An arginine on a helix of the target, a plasmid stabilization protein from the Microgenomates group, sits where the heavy and light chains of an antibody Fv meet. Around it lie more basic side chains and a stretch of strands bearing a tyrosine and some acidic residues.

Target sequence: MAYKIAYHRRVDKFFAHATQKERERIIKHIETIAQNPFTSYTNLSVLTGTLNGFRLRVGNIRVVYELDTKNQIIYVAKINHRGSIYTR

Starting Fv: VH: EVQLVESGGGLVQPGGSLRLSCAASGFTISDYFMHWVRQAPGKGLEWVASIDTTPPDIYYADSVKGRFTISADTSKNTAYLQMNSLRAEDTAVYYCAREGEDDDDSFYDALEYWGQGTLVTVSS VL: DIQMTQSPSSLSASVGDRVTITCRASQSIYKWLAWYQQKPGKAPKLLIYSASTLHSGVPSRFSGSRSGTDFTLTISSLQPEDFATYYCQQMFTNPSTFGQGTKVEIK

Backbone model:
Amino acid sequence: MAYKIAYHRRVDKFFAHATQKERERIIKHIETIAQNPFTSYTNLSVLTGTLNGFRLRVGNIRVVYELDTKNQIIYVAKINHRGSIYTR
Amino acid sequence: EVQLVESGGGLVQPGGSLRLSCAASGFTISDYFMHWVRQAPGKGLEWVASIDTTPPDIYYADSVKGRFTISADTSKNTAYLQMNSLRAEDTAVYYCAREGEDDDDSFYDALEYWGQGTLVTVSS
Amino acid sequence: DIQMTQSPSSLSASVGDRVTITCRASQSIYKWLAWYQQKPGKAPKLLIYSASTLHSGVPSRFSGSRSGTDFTLTISSLQPEDFATYYCQQMFTNPSTFGQGTKVEIK
């Protein structure tokens, strides 16, 4: 019923440098989604060009995740600060 | 164009030390995870270590933890692998590699660019 | 740690043959798997990332697919320049791991 949550290594890096309060806030939102992953949430939008990709907003933080509906897993792919594209 | 050039390989005795360099051009190393991957003669690829400088994050394979140190000098745009307490099983060609680009709605999960490799031989 | 089991270890095929190489992850890695080609004396070259996305400049005869923890690299019509060793790699979790490699020999 509830989806399992798996974090990409890049997300583990983000969590290692986040404050505990910030980490707990993000995890709480993701856990809420995992309980009801198909419910409409105001801070959630679909990633264009994906079947099961989503963007979640938590304050100034953007979370990208994908659903594996067959195995009922949420794969949290990426977390960064809103408007921060620092790969360059 | 992106280029990675490894140097510093050579012949060293067991227990010895060697420092490898990976000079990067065509991109700024502080923007990417940099990796070392090795390949023993006639064998497959083995991931060794990775580093990101902003913010700092460093990871090692269990086989090299405590003996190898990955580092980077952003002013020289160069990554390093300090290898101490070398063993015969460390004999390999050592490649440095850069992760692919990560953008807003997708990300790379691969090593996009590789250097030519530098040979390290550990033999008495 | 996640083990990547690649098969076969080697194969021989003729130009024009369809070639299939498989890689199995010991745990779920979702789609975060890459395929590399390595020719003798050269560094590996990225072919496919995210299980099925072709890297820039890679010929369209190469394709990748995923079914659960099983991943497949396919060469639809083998060419003489495809003689090489192929590796899979997961970068979902540290430590990153490679498959053992598949040597493709042209008959």

Nothing here has been assayed: the structures and all effects on binding are a model's predictions. Antibody residues carry H: for heavy or L: for light, target residues have no prefix, and numbering is sequential along each chain.

That arginine is R9. At the start, acidic residues of CDR-H3 pair with R9, R55, R62 and K78, while CDR-H2 meets K13 and light-chain aromatic rings gather around H8 and Y75. Each step mutates the template, meaning the best design so far.

What does L:M91W, a bulky ring in place of methionine in CDR-L3, do? Predicted affinity hardly moves, and the template stays. Tryptophan lies against R9 as methionine does and keeps the backbone hydrogen bond to it, while H:E99 trades its salt bridge with R9 for one with R88.

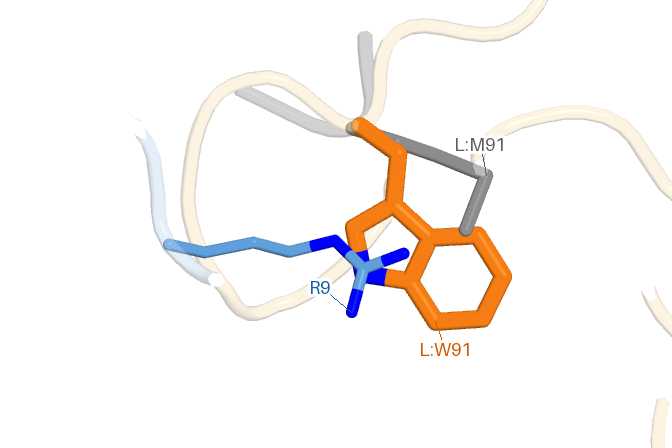
L:M91W beside R9, with the old side chain gray, the new one orange and target residues blue. The close-ups each come from a single predicted structure, whose polar contacts are dashed; the discussion ignores those that don't recur across predictions.

Does H:E101D, which shortens an acidic side chain in CDR-H3, matter? It is predicted to weaken binding and is dropped. Neither residue holds a steady contact with the target, so the contacts do not explain the loss.

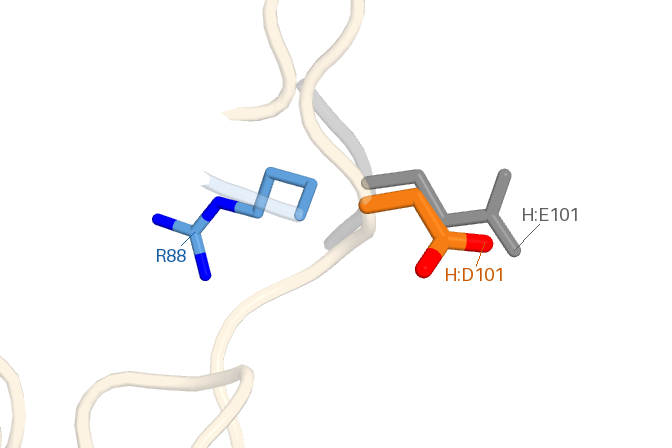
H:E101D, shown with target residue R88.

How does L:Y30Q in CDR-L1 fare? Predicted affinity falls sharply, so tyrosine stays. The tyrosine hydrogen-bonds to E66 and rests against E66 and Y75, whereas the variant cannot be placed on the target with confidence. Glutamine can also donate a hydrogen bond, which suggests that the missing ring is the trouble.

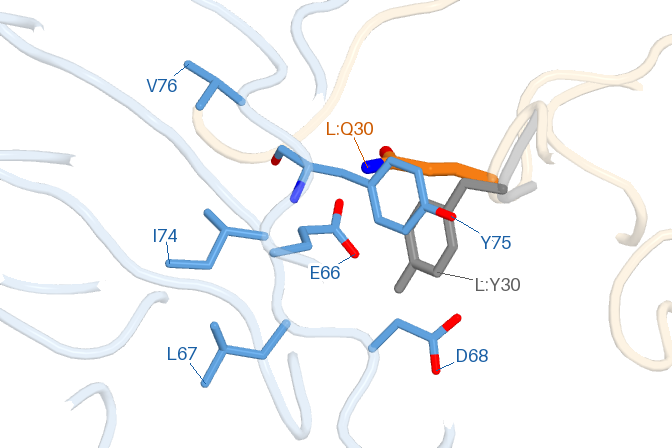
L:Y30Q laid onto the template's pose, near E66, D68 and Y75.

What if H:D104E lengthens an acidic side chain in CDR-H3? The design is predicted to bind about as well, and the template is unchanged. Glutamate keeps the salt bridge to R62 and adds packing and a backbone hydrogen bond there. Extra contacts need not bring a net gain.

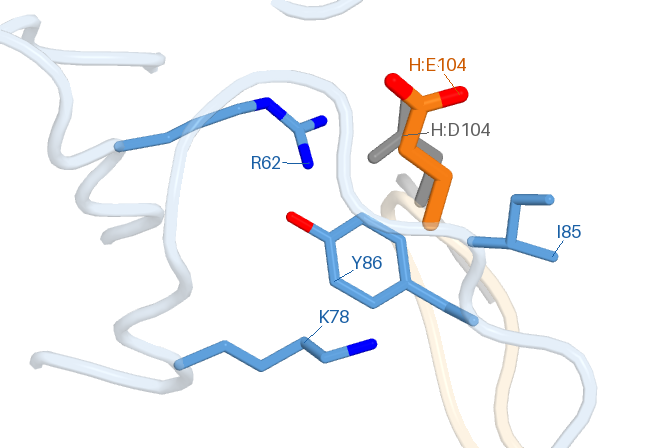
H:D104E with R62, K78, I85 and Y86.

What comes of pairing L:Y30W with L:M91H? Predicted binding stays level, and neither is kept. Tryptophan preserves the hydrogen bond to E66 and the packing on E66 and Y75, and spreads onto L67 and D68. Histidine leaves R9 and bonds through the backbone to H8. Another aromatic donor seems acceptable at L:30, though the two effects could be cancelling.

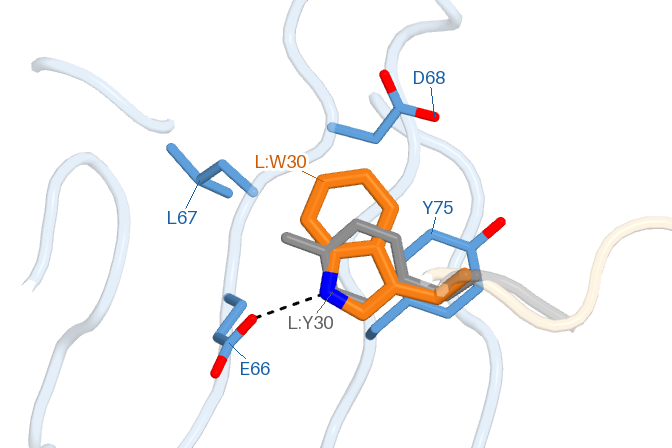
L:Y30W with E66, L67, D68 and Y75.

And H:D31L in CDR-H1 together with L:S28G in CDR-L1? Predicted affinity is much the same, so the template stands. Leucine leans on R88 as aspartate does. Glycine gives up serine's hydrogen bond to Y75, and H:D102 loses its salt bridge with K78, so neither contact appears essential.

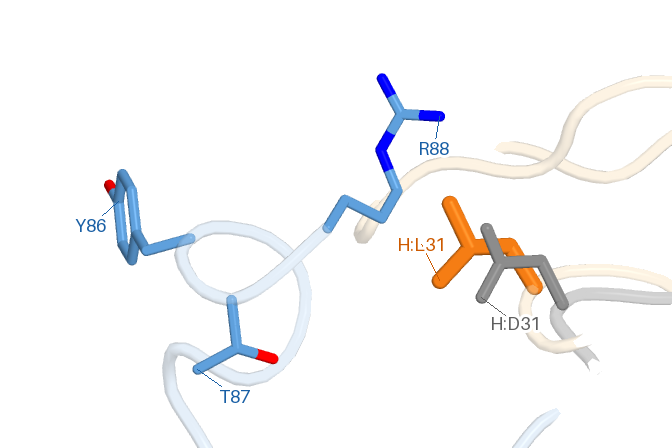
H:D31L with Y86, T87 and R88.

What happens when CDR-H3 takes both H:E99W and H:D103E? The variant is predicted to bind far worse and is discarded. In the template, H:E99 pairs with R9 and H:D103 makes a backbone hydrogen bond to K78; the variant has no reliable pose. Replacing a negative charge with a large ring beside arginine is a plausible cause, but neither mutation is tested alone.

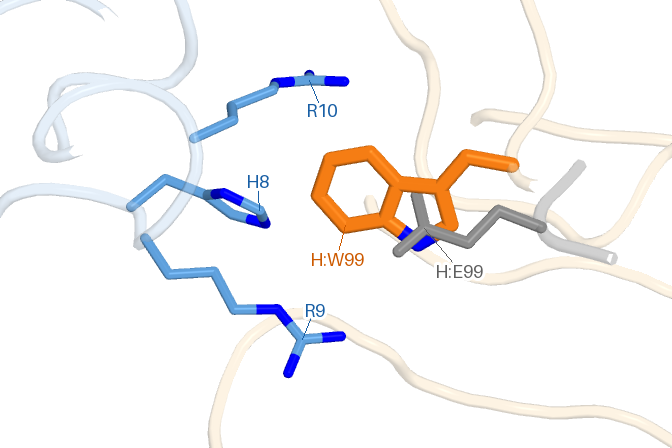
H:E99W with H8, R9 and R10.

What does one added hydroxyl, H:F33Y in CDR-H1, change? Predicted affinity rises, and this design becomes the template. Phenylalanine lies against K13, whereas tyrosine lies against R10. H:D102 also settles onto R10, while L:M91 stops packing against R9. A ring with a polar tip may suit these charged surroundings better.

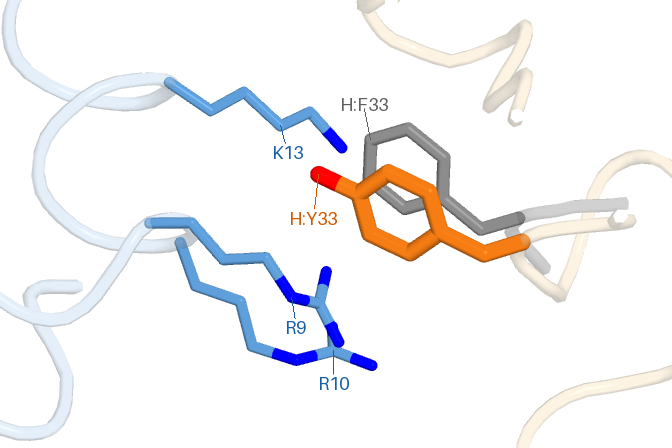
H:F33Y with R9, R10 and K13.

How do L:S28P and L:M91F perform together? They are predicted to strengthen binding, and both enter the template. Proline loses the hydrogen bond to Y75 and only grazes I73 and Y75. Phenylalanine keeps the backbone bond to R9 and adds one to H8. Elsewhere, H:D52 gains a salt bridge with R88, and H:D104 a backbone bond to N80. Proline may stiffen its loop and the ring may help seat CDR-L3, but the credit cannot be divided.

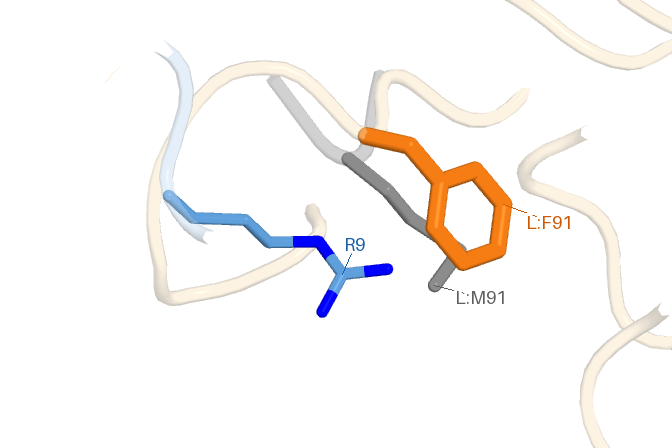
L:M91F beside R9.

What follows from L:Y30V combined with L:N94D in CDR-L3? Predicted affinity falls steeply, and both are left behind. Valine still touches Y75 but loses tyrosine's contacts with E66 and D68. Aspartate keeps asparagine's packing on R9 and adds a salt bridge. Given the earlier glutamine result, the lost ring is the likelier cause, and the new charge pair does not rescue the design.

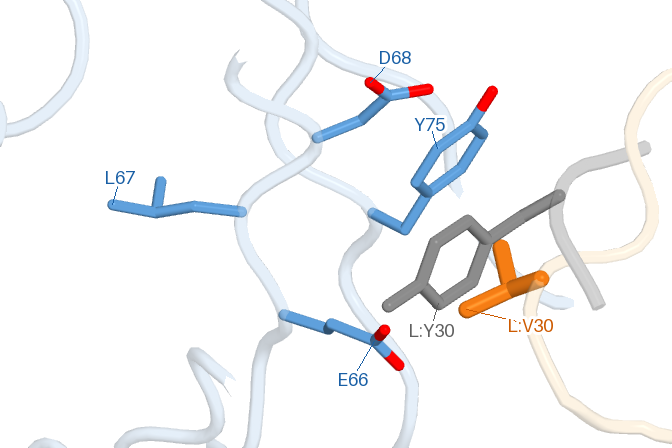
L:Y30V with E66, L67, D68 and Y75.

What about two smaller polar residues, H:Y33N and L:N94S? The pair is predicted to weaken binding greatly and is rejected. Serine loosens the contact with R9. In this template H:Y33 only brushes R9, R10, K13 and R88, yet in the variant this position no longer reaches R10, and H:E99 loses its salt bridge there. The ring may organize its neighbours, though either mutation could contribute.

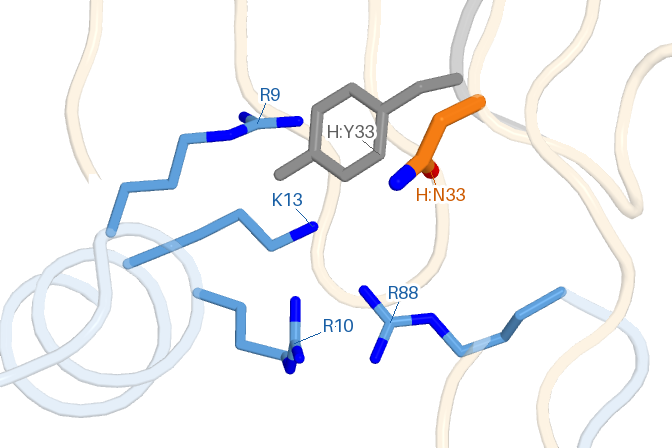
H:Y33N with R9, R10, K13 and R88.

Where do H:Y32E in CDR-H1 and H:D52W in CDR-H2 lead? To a design predicted to bind much worse, so the template holds. H:32 loses a faint contact with R88. Tryptophan at H:52 rests on K13 but cannot replace aspartate's salt bridges to K13 and R88, which is probably the more costly change.

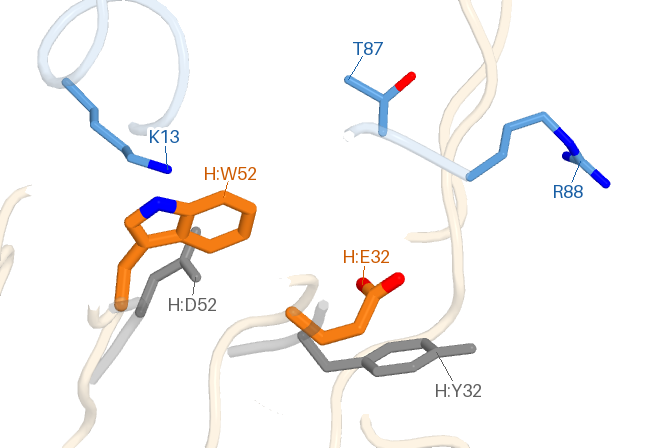
H:D52W and H:Y32E with K13, T87 and R88.

How does CDR-H3 respond to H:F107T? Predicted affinity is about even, and phenylalanine stays in the template. Threonine still meets R10 and K78 but gives up H8 and A77. The salt bridges from H:D104 to R62 and from H:D109 to R10 also go. Despite its broad contacts, this ring appears dispensable.

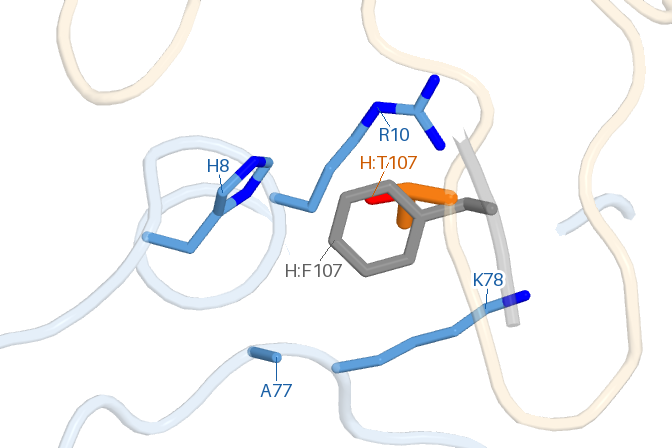
H:F107T with H8, R10, A77 and K78.

What of a larger ring there, H:F107W, alongside H:D31S? Predicted affinity falls, and neither is adopted. Tryptophan, like threonine, touches only R10 and K78. Serine loses the backbone hydrogen bond to R88, and H:E99 and H:D102 lose their salt bridges with R10. The added bulk may disturb the charge pairing around R10, although serine's share is unknown.

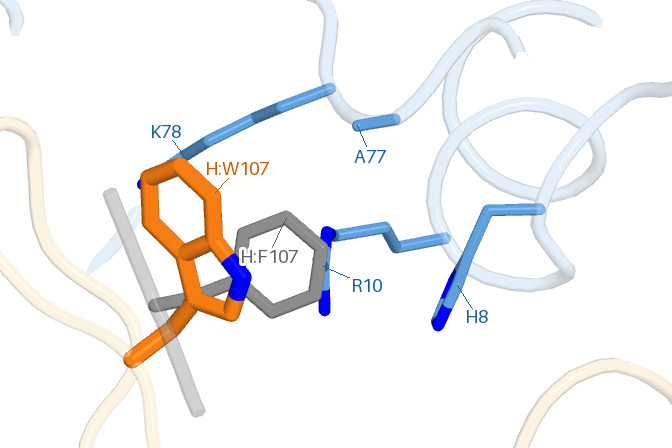
H:F107W with H8, R10, A77 and K78.

What results from enlarging two light-chain residues, L:I29F in CDR-L1 and L:F92W in CDR-L3? Binding is predicted to weaken markedly, and the template is retained. L:29 skims Y75 either way, and tryptophan keeps phenylalanine's packing on A6, Y7, H8 and Y75 and its backbone bond to R9. These local contacts do not explain the drop. Heavy-chain contacts shift, with H:D52 losing R88 and H:F107 moving from H8 to V64, so crowding is one possibility.

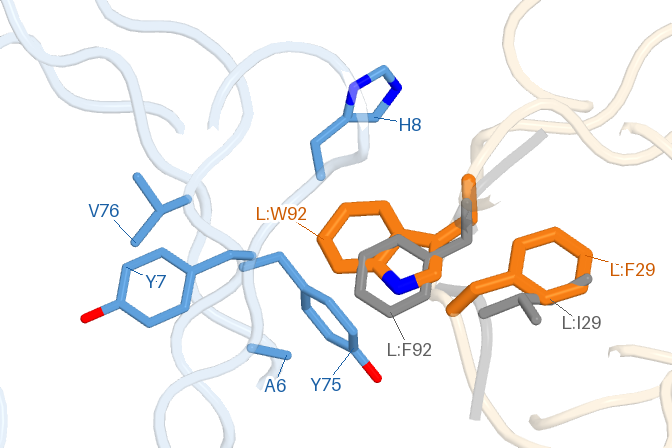
L:F92W and L:I29F with A6, Y7, H8 and Y75.

What is the effect of H:Y33I with H:S106R in CDR-H3? This variant is predicted to bind far worse and is set aside. Isoleucine retains only a slight touch on R9, and arginine loses serine's backbone hydrogen bond to K78. As in the variant with asparagine at H:33, the salt bridges from H:E99 to R10 and from H:D52 to R88 vanish. Both the missing ring and a positive charge near a basic surface could be responsible.

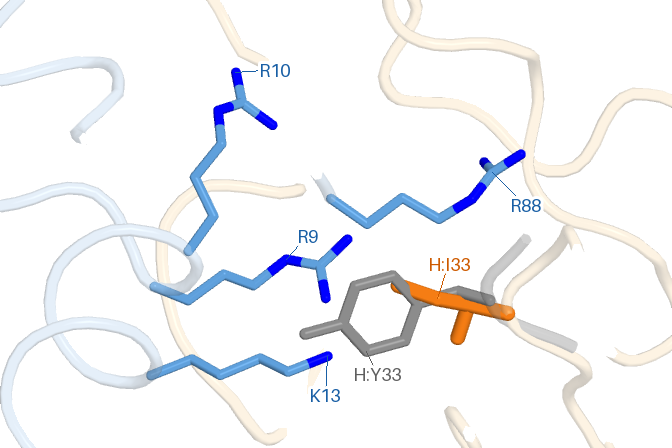
H:Y33I with R9, R10, K13 and R88.

What do H:D104E and H:F107T do when made together? Predicted affinity rises, and both join the template. Glutamate keeps the packing and salt bridge with R62 but drops aspartate's hydrogen bonds to N80 and T87. Threonine again holds R10 and K78 and releases H8 and A77. The contacts offer no clear reason for the gain. Each mutation is neutral alone, H:D104E on an earlier template, so the benefit seems to depend on context.

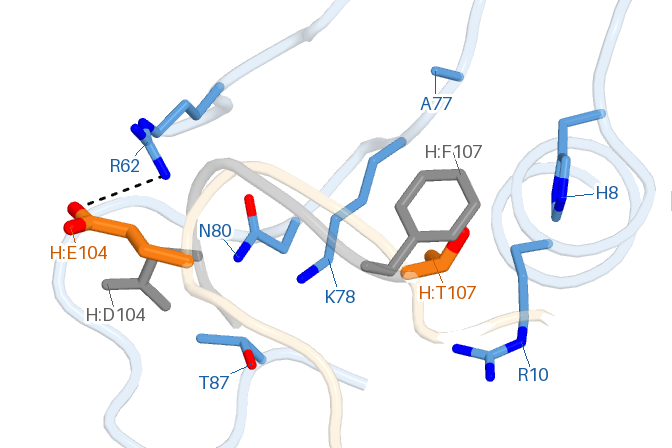
H:D104E and H:F107T with H8, R10, R62, K78 and N80.

This design is the best overall. It carries H:F33Y, H:D104E, H:F107T, L:S28P and L:M91F, has a confidently modelled interface, and is predicted to bind far better than the starting Fv.

Final Fv: VH: EVQLVESGGGLVQPGGSLRLSCAASGFTISDYYMHWVRQAPGKGLEWVASIDTTPPDIYYADSVKGRFTISADTSKNTAYLQMNSLRAEDTAVYYCAREGEDDEDSTYDALEYWGQGTLVTVSS VL: DIQMTQSPSSLSASVGDRVTITCRASQPIYKWLAWYQQKPGKAPKLLIYSASTLHSGVPSRFSGSRSGTDFTLTISSLQPEDFATYYCQQFFTNPSTFGQGTKVEIK

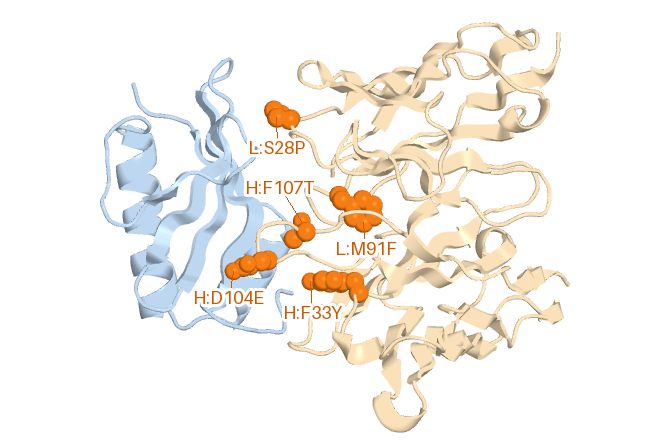
The final complex, with the target pale blue, the antibody pale orange and side chains that differ from the start as orange spheres.

So what does this target want from a binder? Against its basic residues, the predictions favor carboxylates on the heavy chain: H:D52 for K13 and R88, H:E99 for R9 and R10, H:D102 for R10, H:D109 for R9, H:E104 for R62, and H:D105 for R55 and R62. Among these they favor tyrosine at H:33 beside R10, and threonine at H:107 when glutamate occupies H:104. H:D103 and H:S106 hold K78 through backbone hydrogen bonds.

On the light chain, the predictions favor aromatic rings over the patch around H8 and Y75. L:30 suits a ring that can also hydrogen-bond to E66, while L:W32 and L:F92 supply packing and L:F92 bonds to the backbone of R9. L:P28 and L:F91 are favored as a pair. L:K31 and the framework residue L:R66 pair with E66 and D68, though no step tests them.

The predictions argue against removing the ring at L:30 or shortening H:E101. With less certainty, since these mutations come in pairs, they also disfavor removing the ring at H:33, putting tryptophan in place of the acids at H:52 or H:99, placing arginine at H:106, and adding bulk at H:107 or at L:29 and L:92 together.